Scientist: The target is a bacterial ABM domain-containing protein: MVVKVMIKRKIKEGKAREVFALLNKFRSDAMNQRGYISGETLINHDDPMEILVVSMWQGMENWLKWKENPERLANETLLEKWLEGPTTYVSYVYSTYYAQFAKKK

The starting nanobody, numbered sequentially, is: QVQLVESGGGLVQAGGSLRLSCAASGSISSANVMGWYRQAPGKQRELVATITRSGITNYADSVKGRFTISRDNAKNTVYLQMNSLKPEDTAVYYCRHRDYSGSIPIAYWGQGTQVTVSS

Here is the predicted structure of the unmutated complex.
Amino acid sequence: MVVKVMIKRKIKEGKAREVFALLNKFRSDAMNQRGYISGETLINHDDPMEILVVSMWQGMENWLKWKENPERLANETLLEKWLEGPTTYVSYVYSTYYAQFAKKK
Amino acid sequence: QVQLVESGGGLVQAGGSLRLSCAASGSISSANVMGWYRQAPGKQRELVATITRSGITNYADSVKGRFTISRDNAKNTVYLQMNSLKPEDTAVYYCRHRDYSGSIPIAYWGQGTQVTVSS
């Protein structure tokens, strides 16, 4: 099941170059991980300090292995000095999976 | 969730050494980063060093070569060995445990321990 992960960060004023450099490294490293499909980086139209990364993965387990990867976490910690508040992660599946995903036993 | 107990701060002459300890207890997930941050009077809190459970470390440029972070995963304890101390290292040092297992990473902070380096 394909998952779309929304990764939201708010950048401190004047730190965009530093943040985007590290985000490019994150994407480059993610591209080598099992189950990576694609990624895109978006800027909130109404708040240019808010950045959204949309990352697509084959399976939630592949995303979680990458999210919790020690090298990634170390770099997330370095990134924090240029951010306002914590990075947030929200995962979605396509609505075509609704019956399978929402099924209860 | 996570409680942090710091120790090892104090007064030391320039060129001296100190070793800080921070023991974490409570509900500790495998997806955490522990580290040390410091705040001098009138300044923002800054990263000093971090370490993952697997031992990957990061250091602020100002402390590279002088400070060493380590951790004992069995004791959930992180250490900061501070050598060649300078007056500019004077600050309150805070232990942080950050849990990345959820949708929003949650930071837990210690009370802080004062480090004072006299010239």

Every structure and outcome here is computed, and none has been confirmed by experiment.

The binder's Asn58, in CDR2, hydrogen-bonds to the backbone of target Ala74 and rests against Leu78. Does N58V preserve, improve or reduce predicted binding?

Colleague: It improves it. Valine gives up the hydrogen bond but packs against Ala74 and Leu78, while binder Thr52 loses touch with Ala74. This nonpolar stretch of helix probably suits a hydrophobic partner. The variant becomes the parent.

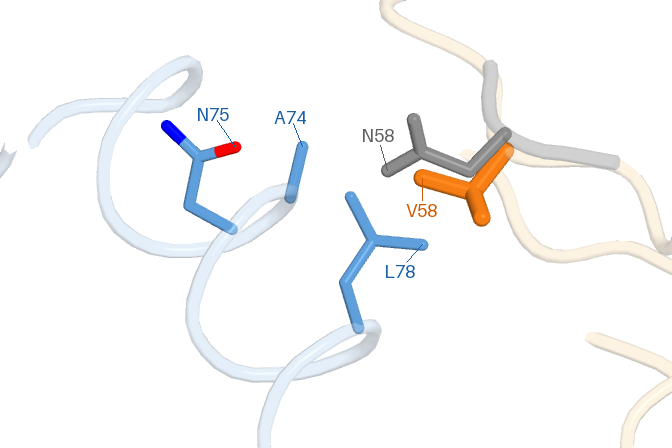
N58V beside target Ala74, Asn75 and Leu78, with the old side chain gray, the new one orange and target residues blue. Only one of the repeated predictions is pictured each time, with dashes for its possible hydrogen bonds; a bond that most other predictions lack is treated as absent in the text.

Scientist: In CDR3, Arg96 forms a salt bridge with target Glu80. Is predicted binding better after R96K, or not?

Colleague: No, it's worse. Lysine keeps the bridge, and binder Thr52 regains target Ala74, so the contacts don't explain the drop. Arginine stays.

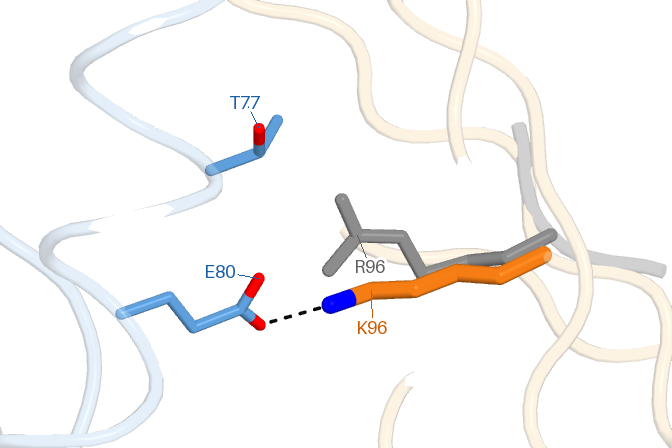
R96K with target Thr77 and Glu80.

Scientist: Asn32 in CDR1 only grazes target Leu73. Is N32Y harmful or helpful?

Colleague: Very harmful, the prediction says. No reliable binding pose emerges, so the parent stands. Asparagine may be shaping the loop in a way tyrosine cannot.

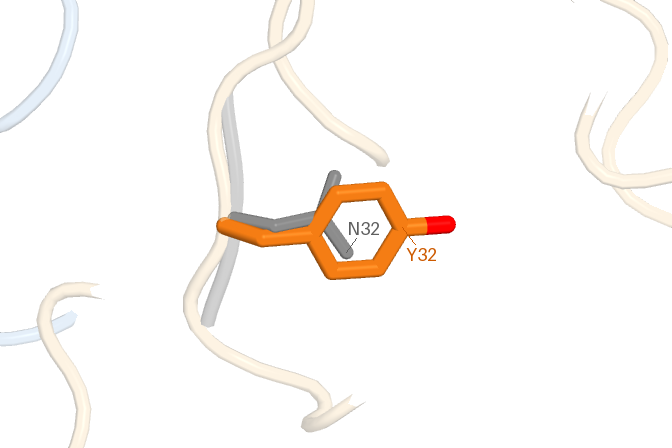
N32Y overlaid on the parent's pose, with no target residue near enough to draw.

Scientist: Ser103 in CDR3 pairs backbone to backbone with target Tyr89, and its hydroxyl also bonds to that backbone. Is the S103F variant predicted to bind worse than the parent?

Colleague: Yes, worse. The backbone pairing survives, but phenylalanine loses the hydroxyl's bond and adds no packing, which may account for it.

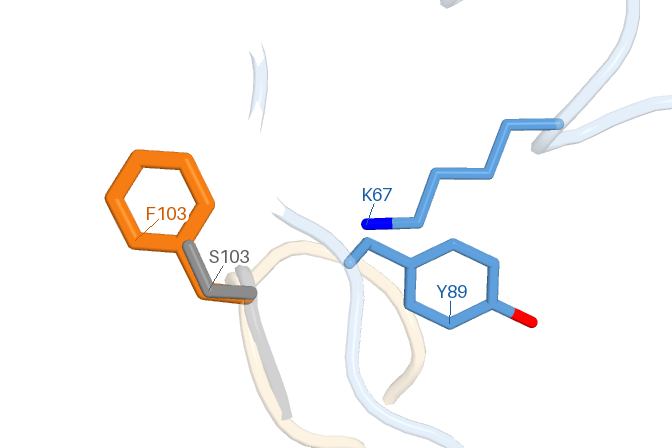
S103F with target Lys67 and Tyr89.

Scientist: What happens if that same serine, bonded to target Tyr89, undergoes the smaller change S103V?

Colleague: Binding probably deteriorates. Again only the backbone pairing remains. Since valine also falls short, this strand edge seems to prefer a small polar neighbor. Serine stays.

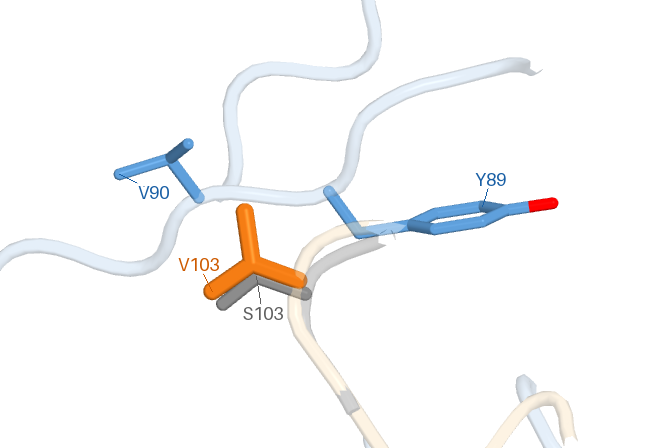
S103V with target Tyr89 and Val90.

Scientist: Tyr100 in CDR3 lies against target Leu73 and Glu76, bonding to Lys67 through its backbone and Glu80 through its hydroxyl. How does predicted binding respond to Y100F?

Colleague: It is reduced, so tyrosine stays. Phenylalanine keeps everything except the Glu80 bond, suggesting that the hydroxyl is useful.

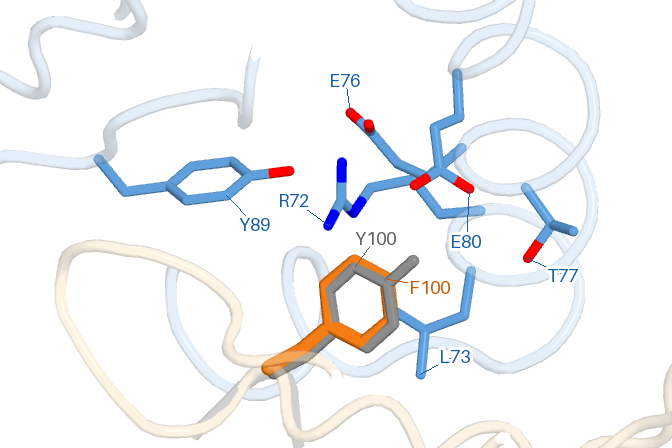
Y100F with target Leu73, Glu76 and Glu80.

Scientist: Pro105 in CDR3 leans on target Tyr89. Is binding expected to be better after P105S?

Colleague: Better, yes, and this becomes the parent. Serine leaves Tyr89 and bonds to the backbone of target Thr87 through both backbone and side chain. Proline has neither an amide hydrogen nor a hydroxyl, so serine probably suits the exposed backbone better.

The binder's CDR2 also gains packing on target Ala74 and Thr77. Meanwhile binder Ser103 loses its hydroxyl bond, which is evidently dispensable here, and Ile104 leaves target Thr88.

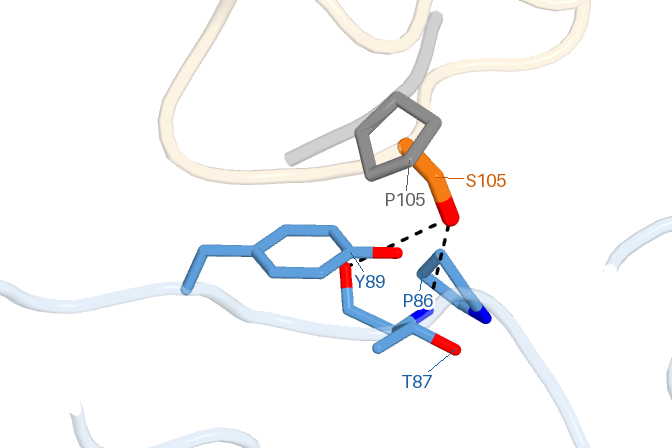
P105S with target Pro86, Thr87 and Tyr89.

Scientist: Arg96 still bridges to target Glu80. In this parent, is R96K harmful or helpful?

Colleague: Neither, by the prediction, and it isn't kept. The bridge persists. Target Thr77 gains packing from binder Val33 and a hydrogen bond from Thr50, but loses Val58. Those shifts may offset whatever lysine cost earlier.

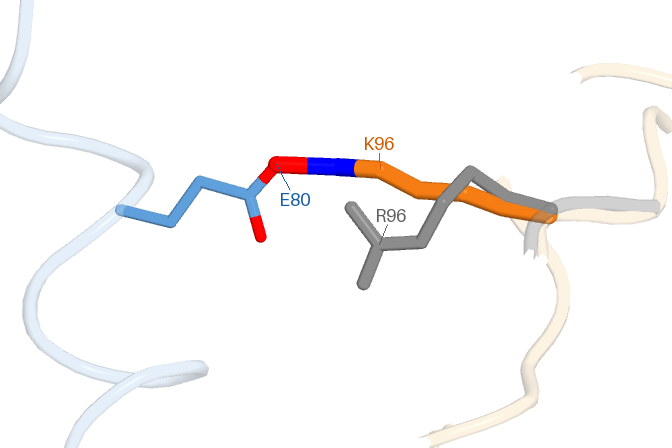
R96K with target Glu80.

Scientist: Back to Asn32 and its faint contact with target Leu73. Is the N32I variant modelled as worse than the parent?

Colleague: Yes, far worse, with no dependable pose. Isoleucine and tyrosine are both rejected, which hints that asparagine supports the binder's own loop.

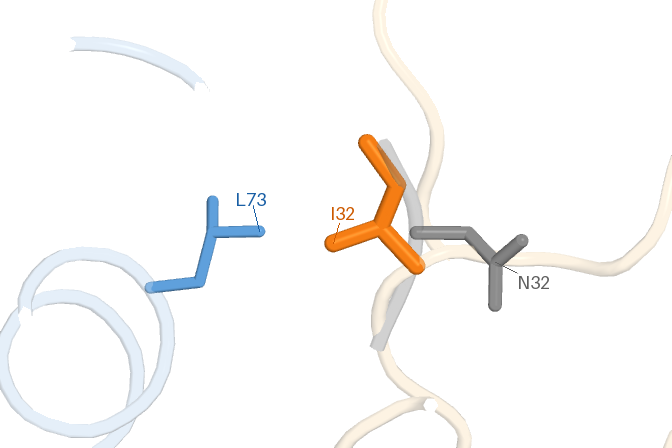
N32I with target Leu73.

Scientist: Ile104 in CDR3 sits against target Pro86. What happens when the binder carries I104L?

Colleague: Binding probably stays level. Leucine contacts target Thr88 instead, apparently an even trade. The parent keeps isoleucine.

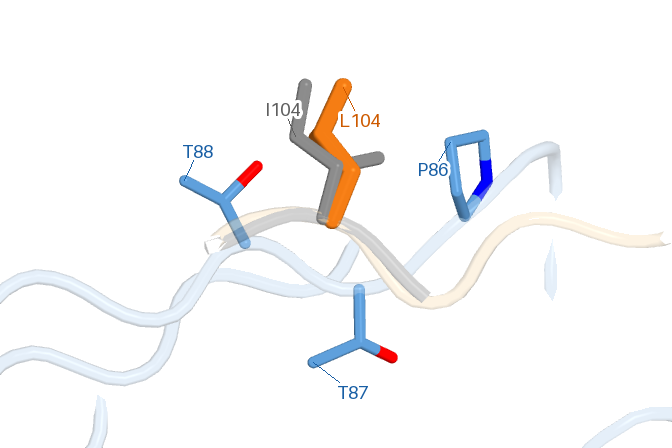
I104L with target Pro86, Thr87 and Thr88.

Scientist: Ser101 in CDR3 just brushes target Lys67 and Glu68. Is predicted binding preserved, improved or reduced following S101F?

Colleague: Sharply reduced, and the complex can't be modelled with confidence. A large nonpolar ring may fit poorly beside those charged residues, or distort the loop. Serine stays.

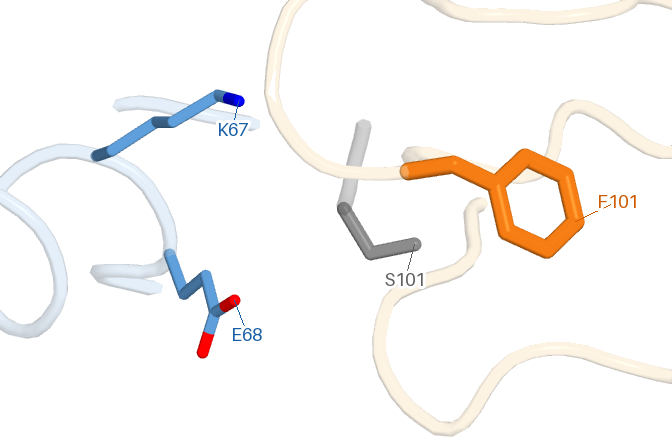
S101F with target Lys67 and Glu68.

Scientist: In this parent, Tyr100 keeps its backbone bond to target Lys67 and its packing on Leu73 and Glu76, though it shows no Glu80 bond. Does Y100L predict better binding?

Colleague: No, much worse, and it isn't kept. There is no trustworthy pose. Phenylalanine retained the packing earlier, so the flat aromatic ring probably matters.

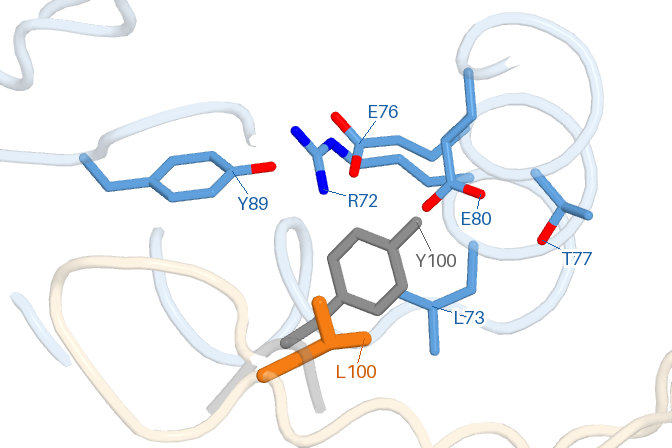
Y100L with target Leu73, Glu76 and Glu80.

Scientist: Ser54 in CDR2 touches target Pro70. Is S54T harmful or helpful?

Colleague: Helpful, according to the prediction, and it becomes the parent. Threonine touches the same proline. Its extra methyl may fit the nonpolar ring more snugly, though the contacts don't establish that.

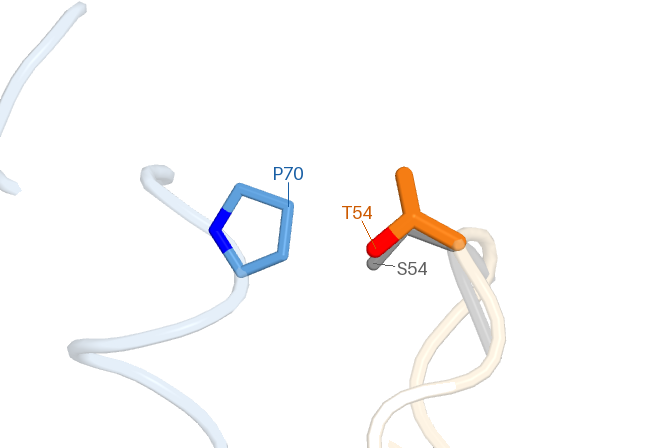
S54T with target Pro70.

Scientist: Tyr100 now bonds to target Glu80 again, alongside its Lys67, Leu73 and Glu76 contacts. Is Y100F expected to bind worse than this parent?

Colleague: Yes, worse. The Glu80 bond goes and the others remain. Binder Leu47 picks up target Thr77, but that apparently doesn't make up for the hydroxyl. Tyrosine stays.

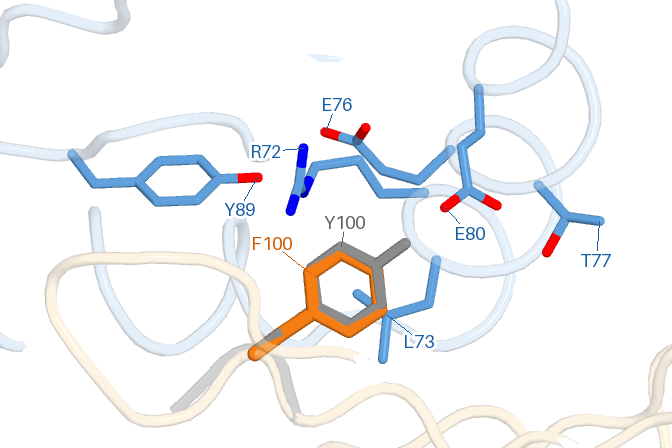
Y100F with target Leu73, Glu76 and Glu80.

Scientist: Thr52 in CDR2 nestles against target Pro70 and Ala74. What happens with T52E?

Colleague: Binding probably deteriorates badly, and no convincing pose is found. A longer, charged side chain likely suits this nonpolar patch poorly, especially near target Glu71. Threonine stays.

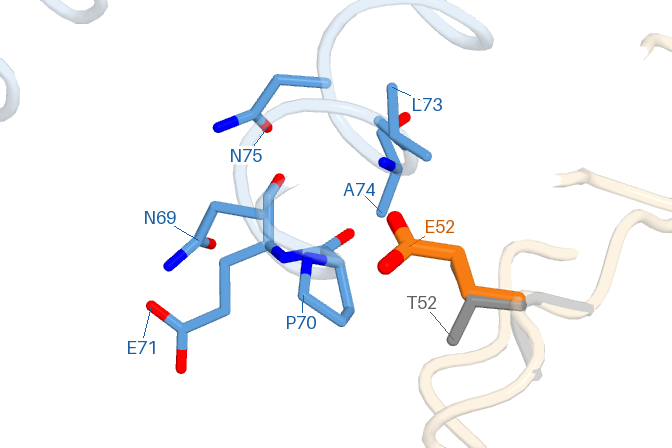
T52E overlaid on the parent's pose, with target Pro70, Glu71 and Ala74.

Scientist: Gly102 in CDR3 bonds through its backbone to target Lys67. What does G102D do to predicted binding?

Colleague: It greatly reduces it, so glycine stays. The bond survives, leaving the loss unexplained by contacts. Aspartate forms no salt bridge with the lysine, and the loop may need glycine's conformational freedom.

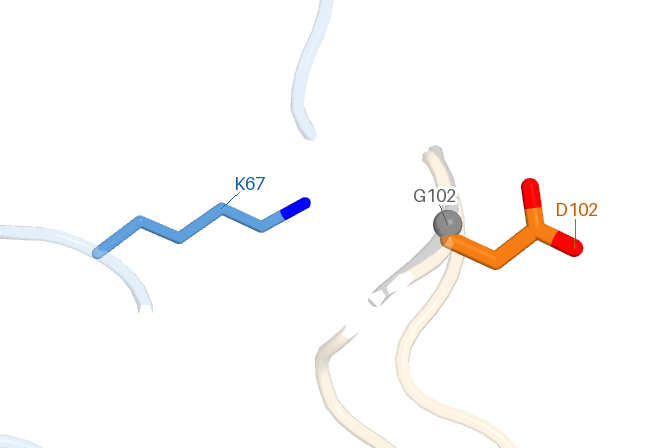
G102D with target Lys67.

Scientist: Which design comes out best overall?

Colleague: The one combining N58V, P105S and S54T. It has a confidently modelled interface and is predicted to bind far better than the start: QVQLVESGGGLVQAGGSLRLSCAASGSISSANVMGWYRQAPGKQRELVATITRTGITVYADSVKGRFTISRDNAKNTVYLQMNSLKPEDTAVYYCRHRDYSGSISIAYWGQGTQVTVSS

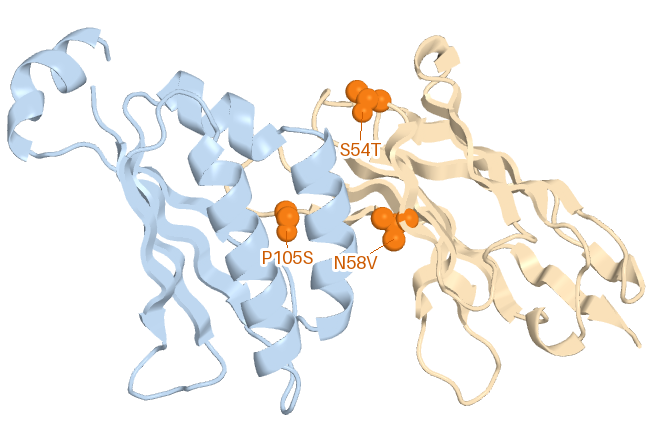
The final complex, with the target pale blue, the binder pale orange and side chains that differ from the start as orange spheres.

Scientist: So what does this target want from a binder?

Colleague: Along the target's helical face at Pro70, Ala74, Thr77 and Leu78, the predictions favor compact, uncharged side chains: threonine at binder positions 52 and 54, and valine at 58.

Target Glu80 draws salt bridges from binder Arg96 and Arg98 and hydrogen bonds from Tyr37 and Tyr100. Position 100 does best with both ring and hydroxyl, while lysine at 96 at most matches arginine.

The target's backbone at Thr87 and Tyr89 pairs with CDR3, where serine is favored at 105 and 103, and either isoleucine or leucine serves at 104.

The predictions argue against glutamate at binder position 52, aspartate at 102, and large hydrophobic replacements for Asn32 or Ser101, even though those two hardly touch the target.